Reading a nanobody interface, one change at a time

A phenylalanine on a strand of the target, surrounded by leucines and bordered by a helix rich in lysine and arginine, marks the site studied here. The target is a ribosomal subunit interface protein from the Parcubacteria group, possibly just one domain of it, and the binder is a nanobody. All structures and outcomes are computed, so any verdict on binding is a prediction that no experiment has checked.

Target: MKVNFTFKNLLPSERDFVQKYFSVDSKLGKIQSIVNRLNPDVTLEMHAEKFARKKAYKVSLLLQKPLNLFVFEDDHTLQEAIDLAKDKLLERLKKLWDKQKYNIGGRRQEVIRSV

Starting nanobody: QVQLVESGGGSVQAGGSLRLSCAASGNTSRIRAMGWFRQAPGKEREGVAALVTSDGRTYYADSVKGRFTVSLDNAKNTVYLQMNSLKPEDTALYYCAAFRSFAGPVYFTDVNVDYWGQGTQVTVSA

Predicted structure:
Amino acid sequence: MKVNFTFKNLLPSERDFVQKYFSVDSKLGKIQSIVNRLNPDVTLEMHAEKFARKKAYKVSLLLQKPLNLFVFEDDHTLQEAIDLAKDKLLERLKKLWDKQKYNIGGRRQEVIRSV
Amino acid sequence: QVQLVESGGGSVQAGGSLRLSCAASGNTSRIRAMGWFRQAPGKEREGVAALVTSDGRTYYADSVKGRFTVSLDNAKNTVYLQMNSLKPEDTALYYCAAFRSFAGPVYFTDVNVDYWGQGTQVTVSA
Repeated sequence: MKVNFTFKNLLPSERDFVQKYFSVDSKLGKIQSIVNRLNPDVTLEMHAEKFARKKAYKVSLLLQKPLNLFVFEDDHTLQEAIDLAKDKLLERLKKLWDKQKYNIGGRRQEVIRSV
Repeated sequence: QVQLVESGGGSVQAGGSLRLSCAASGNTSRIRAMGWFRQAPGKEREGVAALVTSDGRTYYADSVKGRFTVSLDNAKNTVYLQMNSLKPEDTALYYCAAFRSFAGPVYFTDVNVDYWGQGTQVTVSA
């Protein structure tokens, strides 16, 4: 899984923080594991935006076709917005994984490869 | 937390009309889209109609386009589904759904739904 970062209204130091913090967290490893089993060629789009007047950050995570998952979270801290967004994406990935296994009833790995 | 309560379901003859309502309560300020799904017996749950709360854009399944209209009353936090020219194949359990994150029609899927109603039955007899 490749990760692509985009930013709006973040300071250079905040952009550096996002790239480092996002990349070293164990939650990203769990996300990568599920995505690689579903479709290893997908790119995760990560967008972070600052809303200065509200003193808040918004983090968006998007997995396009064939997964079609989109989440965002906001918080007064950039770290928490990232953590919340990762948690939500992982929750949805687990639902997608369980739905594919349940809907075809198979124990065989061919279900996972049919993306 | 957001609670969704559907109403307006019932039985109607083919060619008739029904209006479904979904009242949203709780922390509704973060809802980005609301809409309707349906599930007929023995079938997968499918998206019917969605509305983006910020700009009022609407999306419809091809099977209901031109017959169904989704709308929002912001003052009441209520989304409606006007169903006209009803057919027996519209018979299903209809669910209200709310999204905290919504980027366009390809994301109108059950996996991306944050809050569900309990469902309301619509039955269309020949």

Numbering runs sequentially along each chain, without an antibody scheme. The phenylalanine is the target's F70, and the nanobody reaches it through its CDR3 loop. Every change is made to the nanobody, and each design is built on and compared with the current lead, initially the starting sequence.

1. In CDR3, Y107 lies against the target's L62, N68, L69 and F70. How does Y107->N fare? Result: The design is inferior by the score and is set aside. It has no reliable predicted pose. Asparagine is small and polar, and probably cannot cover this mostly hydrophobic patch as a ring does.

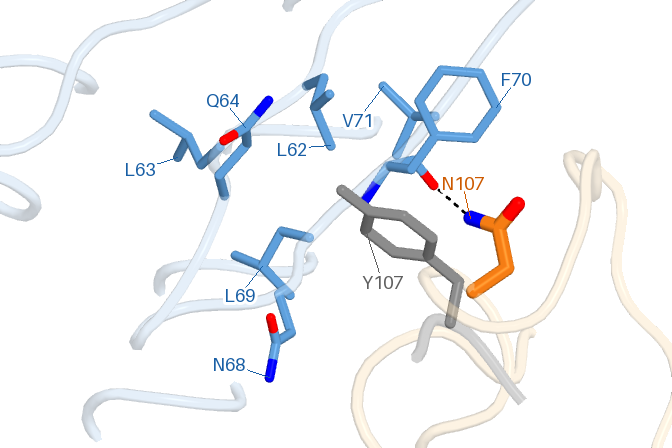
Y107->N near the target's L62, N68, L69 and F70, with the old side chain in gray, the new one in orange and target residues in blue. Throughout, dashed lines are the polar contacts of just the one model drawn; the discussion ignores those that don't recur across predictions.

2. Also in CDR3, F102 only grazes the target's F70, while D110 forms a salt bridge with the target's K99. What comes of F102->L + D110->E? Result: By the score this pair is inferior, and the current lead stays. The model finds no convincing placement. Glutamate keeps the charge but adds length, which may spoil the bridge, though the lost ring at 102 could also be responsible.

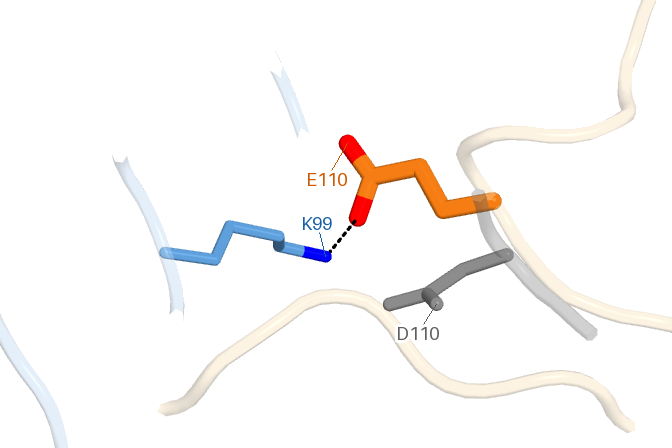
D110->E beside the target's K99.

3. CDR3's A103 touches the target's F70, and V111 rests on the target's L69, R92 and L96. Where does A103->Y + V111->E land? Result: It is inferior by the score and is dropped, with its position on the target uncertain. A carboxylate against two leucines may be costly even with an arginine nearby, but the bulkier residue at 103 is not tested separately.

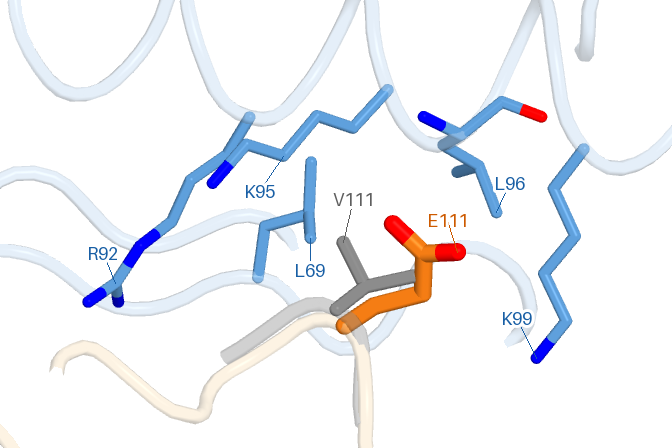
V111->E, overlaid on the earlier pose, near the target's L69, R92 and L96.

4. Y107 still covers the target's L62, N68, L69 and F70. What does Y107->M do? Result: Methionine proves inferior by the score, so tyrosine remains. No dependable pose emerges. Since methionine is hydrophobic, the patch seems to need something more, plausibly the flat, rigid face of an aromatic ring.

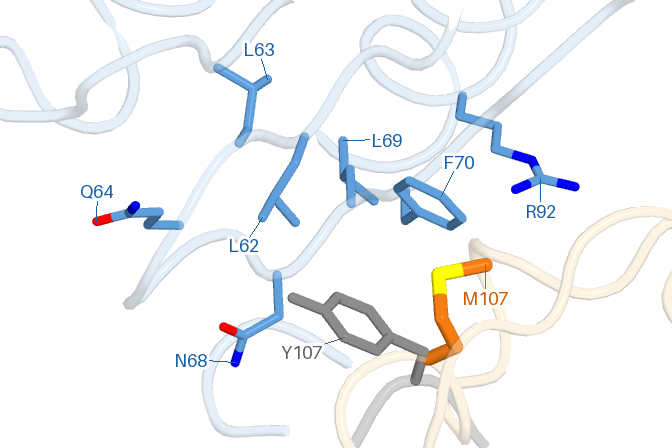
Y107->M with the target's L62, N68, L69 and F70.

5. Along from Y107 and its patch, N112 in CDR3 touches the target's L69 and hydrogen-bonds to the target's R92 and N68 backbone. How does Y107->F + N112->Q compare? Result: This design is superior by the score and becomes the current lead. The pose shifts, yet F107 keeps all of tyrosine's partners, so the hydroxyl appears dispensable. Q112 retains the bonds to R92, packs against L69 and R92, and bonds to the backbone of F70 instead of N68. Its extra reach may suit the gap between strand and helix, although the two changes share the credit. The shift also brings the binder's R32 near a like charge, the target's K58.

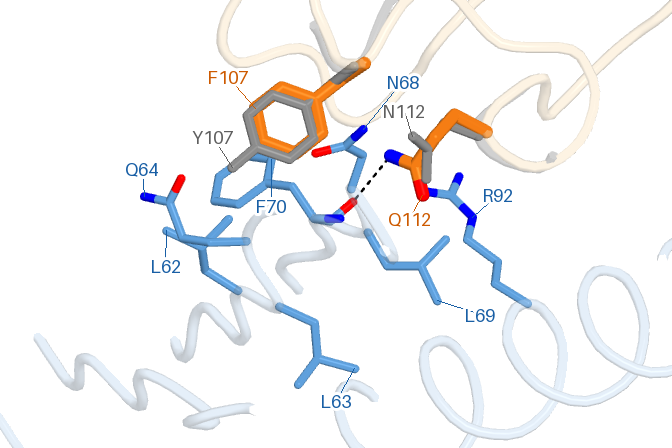
Y107->F + N112->Q among the target's L62, N68, L69, F70 and R92.

6. V106 in CDR3 leans on the target's N68. What follows from V106->E? Result: Glutamate is superior by the score and is carried forward. It leans on N68 too and forms no salt bridge, so its own contacts do not explain the gain. Elsewhere, the binder's S101 picks up a hydrogen bond to the target's F70 backbone, and the binder's R32 is no longer close to the target's K58. A small resettling of the loops may be the benefit.

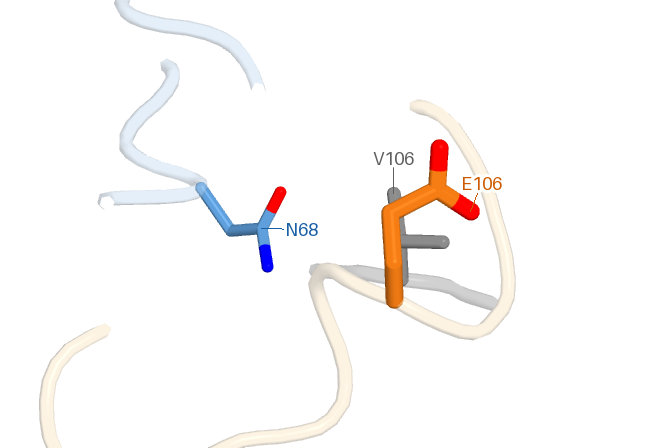
V106->E next to the target's N68.

7. CDR3's R100 forms a salt bridge with the target's E73 and sits near the like-charged K88. V111 now packs against R92, K95 and L96 on the target's helix. What is the effect of R100->Y + V111->Q? Result: The design is far inferior by the score, and neither change is kept. It cannot be placed with confidence. A salt bridge is given up and a polar amide replaces a hydrophobic contact, and either could contribute.

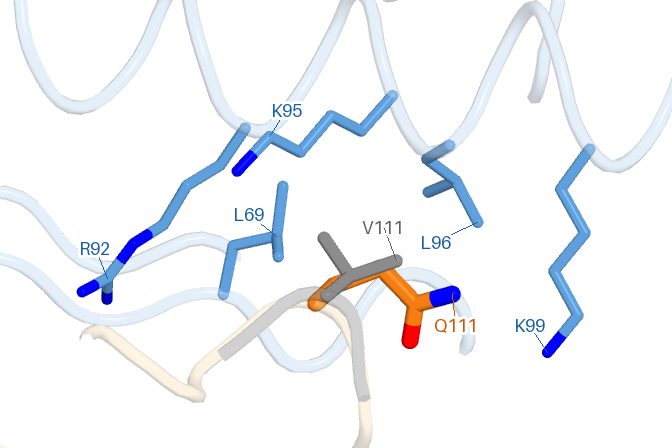
V111->Q near the target's R92, K95 and L96.

8. F107 covers the target's L62, N68, L69 and F70, while D110 touches and pairs with the target's K99. How does F107->S + D110->W turn out? Result: Far inferior by the score, it leaves the current lead in place. No trustworthy pose is found. Serine presumably leaves the patch bare, in line with designs 1 and 4, and tryptophan brings bulk with no charge to offer the lysine.

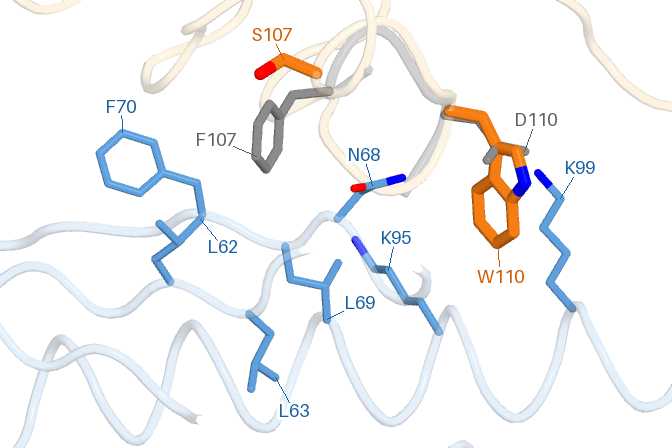
F107->S + D110->W, overlaid on the earlier pose, with the target's L62, L69, F70 and K99.

9. Over in CDR1, R30 forms a salt bridge with the target's D74. What happens with R30->W? Result: The score rates this design superior, and it takes over as the current lead. W30 makes no lasting contact with the target, but the binder's R100 now pairs with D74 as well as E73. The gain is probably indirect: with one arginine gone, the other may serve both acids.

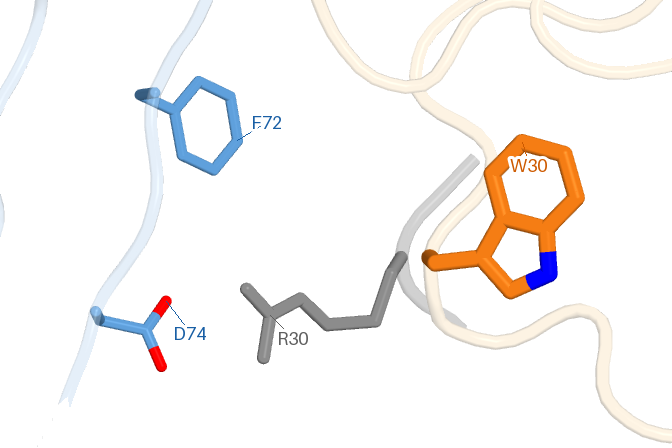
R30->W near the target's F72 and D74.

10. R100 now rests on the target's F72 and pairs with its E73 and D74, and V111 still meets its R92, K95 and L96. How does R100->A + V111->F do? Result: This combination is far inferior by the score and is discarded. The model settles on no clear pose. Alanine cannot form the salt bridges, and phenylalanine may be too large to fit against the helix; the pairing leaves their shares unknown.

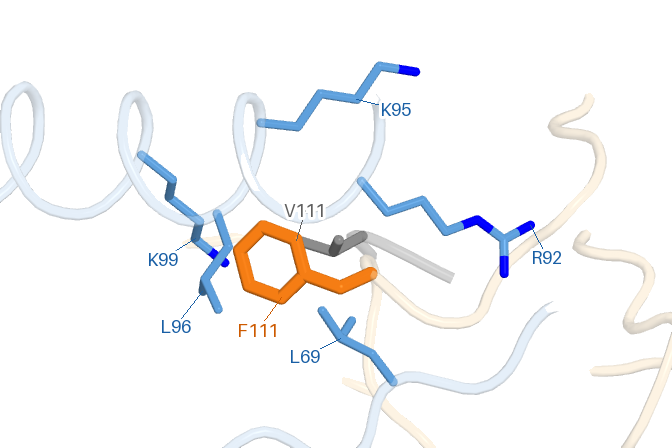
V111->F near the target's R92, K95 and L96.

11. F99 in CDR3 has no consistent target contact, whereas V111 lies on the target's R92, K95 and L96. What does F99->L + V111->I yield? Result: It is superior by the score, and both changes enter the current lead. L99 also stays off the target, and I111 keeps valine's partners. The new contacts are in the binder's framework, where A61 and S63 meet the target's E110 and D62 forms a salt bridge with the target's R113. Isoleucine may fill its space better, or leucine may reshape the loop's base, but local contacts do not settle the cause.

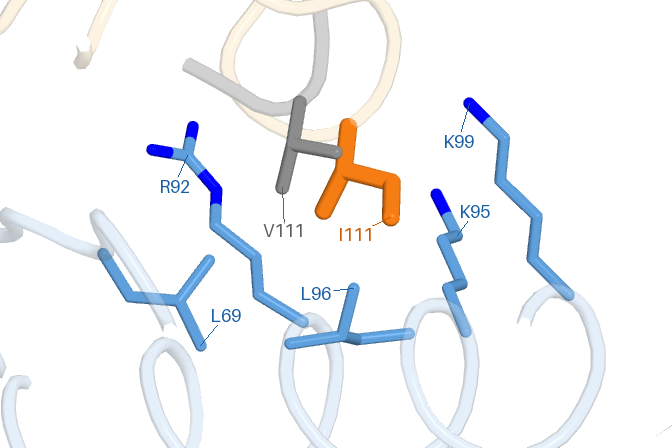
V111->I against the target's R92, K95 and L96.

12. E106 touches the target's N68, and I111 sits on the target's R92, K95 and L96. Where does E106->P + I111->V stand? Result: The two designs are about level by the score, and the current lead is retained. P106 only brushes N68, while V111 holds the same helix residues. Unless the changes offset each other, 106 needs no negative charge and 111 accepts either small branched hydrophobe.

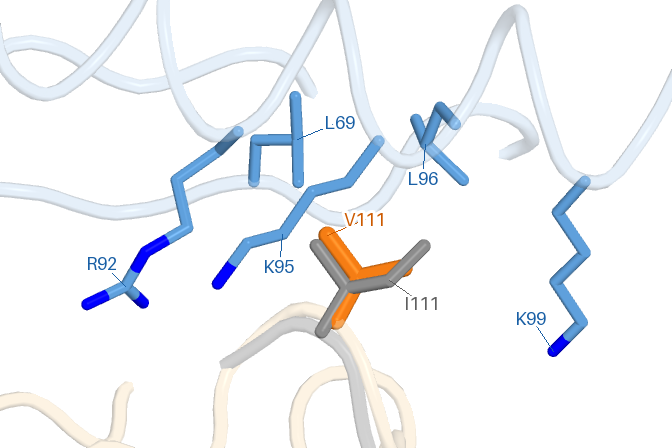
I111->V against the target's R92, K95 and L96.

13. R100 contacts the target's F72, E73 and D74, close to its K88. Q112 packs on the target's L69, F70 and R92, bonding to R92 and the F70 backbone. What results from R100->D + Q112->N? Result: The design is inferior by the score and is not adopted. D100 still touches F72 but loses both salt bridges. N112 bonds to the N68 and F70 backbones, but holds R92 only through its own backbone. The binder's W30 and S101 gain some packing, while its E44, R45 and S101 lose hydrogen bonds. An acid facing two acids is a plausible penalty, as is the shorter amide.

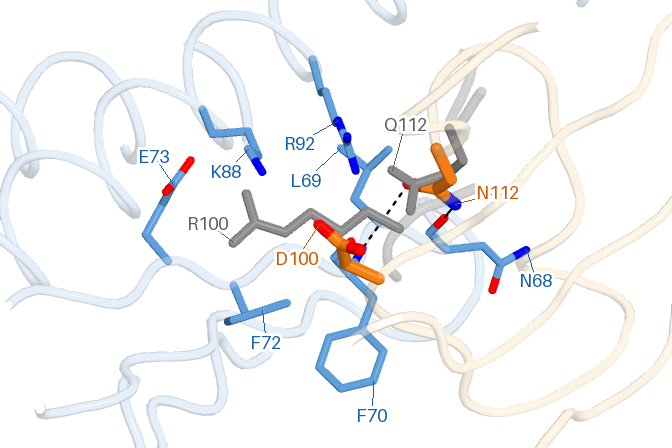
R100->D + Q112->N among the target's N68, F70, F72, E73 and R92.

14. E106 lies beside the target's N68, and D110 pairs with the target's K99. How does E106->K + D110->N measure up? Result: By the score it is far inferior, so the current lead stands. Its placement is unresolved. Asparagine cannot form the salt bridge, and the added lysine makes the loop more positive near a basic helix. As design 12 tolerates losing the charge at 106, suspicion falls on the lost aspartate or the new positive charge.

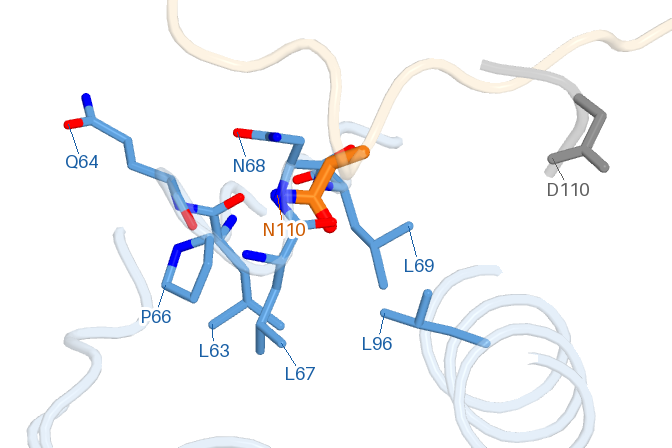
D110->N, overlaid on the earlier pose, with the target's N68, L69 and L96.

15. R100 rests on the target's F72 and bridges to its E73 and D74, and A103 touches its F70. What about R100->G + A103->Y? Result: The design is roughly equal by the score, and the current lead is unchanged. G100 hardly reaches F72, and the binder's R45 and D62 lose bonds to the target's Q109 and R113. Y103, however, spans the target's L62 and F70, which may compensate. Arginine at 100 is therefore not indispensable and tyrosine can fit at 103, pointing to position 111 as the likelier trouble in designs 3, 7 and 10.

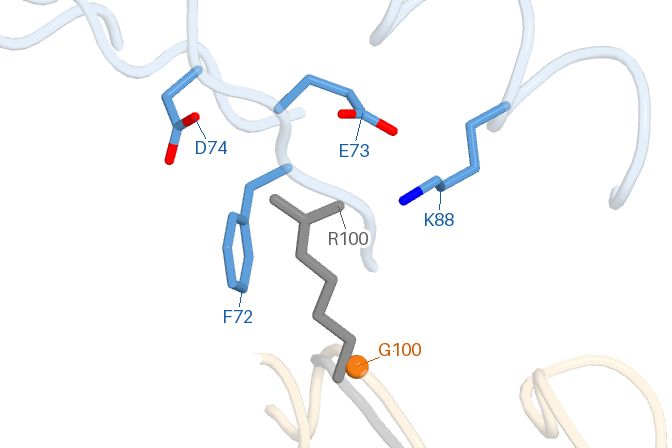
R100->G near the target's F72, E73, D74 and K88.

The best overall is design 11, which carries R30->W + F99->L + V106->E + Y107->F + V111->I + N112->Q. It is far superior to the start by the score, and its predicted interface is moderately confident.

Final nanobody: QVQLVESGGGSVQAGGSLRLSCAASGNTSWIRAMGWFRQAPGKEREGVAALVTSDGRTYYADSVKGRFTVSLDNAKNTVYLQMNSLKPEDTALYYCAALRSFAGPEFFTDIQVDYWGQGTQVTVSA

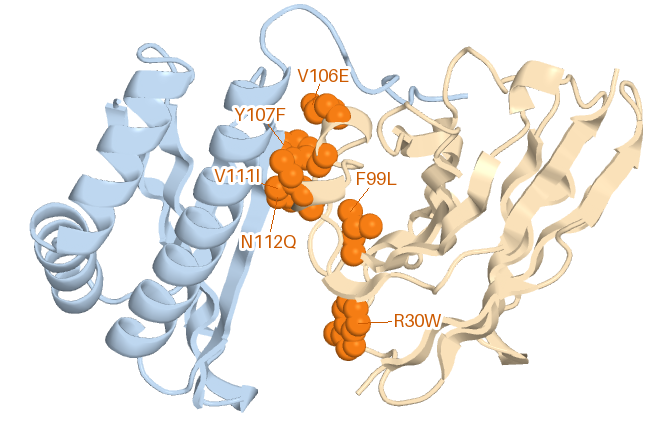
The final complex, with the target in pale blue, the binder in pale orange and side chains that differ from the start as orange spheres.

For this target, the predictions favor a CDR3 that spans strand and helix. Binder position 107 wants an aromatic ring on the target's L62, L69 and F70, and 111 a valine or isoleucine against the target's R92, K95 and L96. Glutamine suits 112, linking the target's F70 backbone and R92. Aspartate at 110, facing the target's K99, appears worth keeping, although it is never changed alone. Arginine at 100 complements the target's E73 and D74 but can give way to glycine when tyrosine occupies 103, and the framework adds contacts along the target's C-terminal tail. The predictions argue against non-aromatic residues at 107 and, less firmly because those changes come in pairs, against polar or bulky residues at 111, an acid at 100 and replacing the aspartate at 110.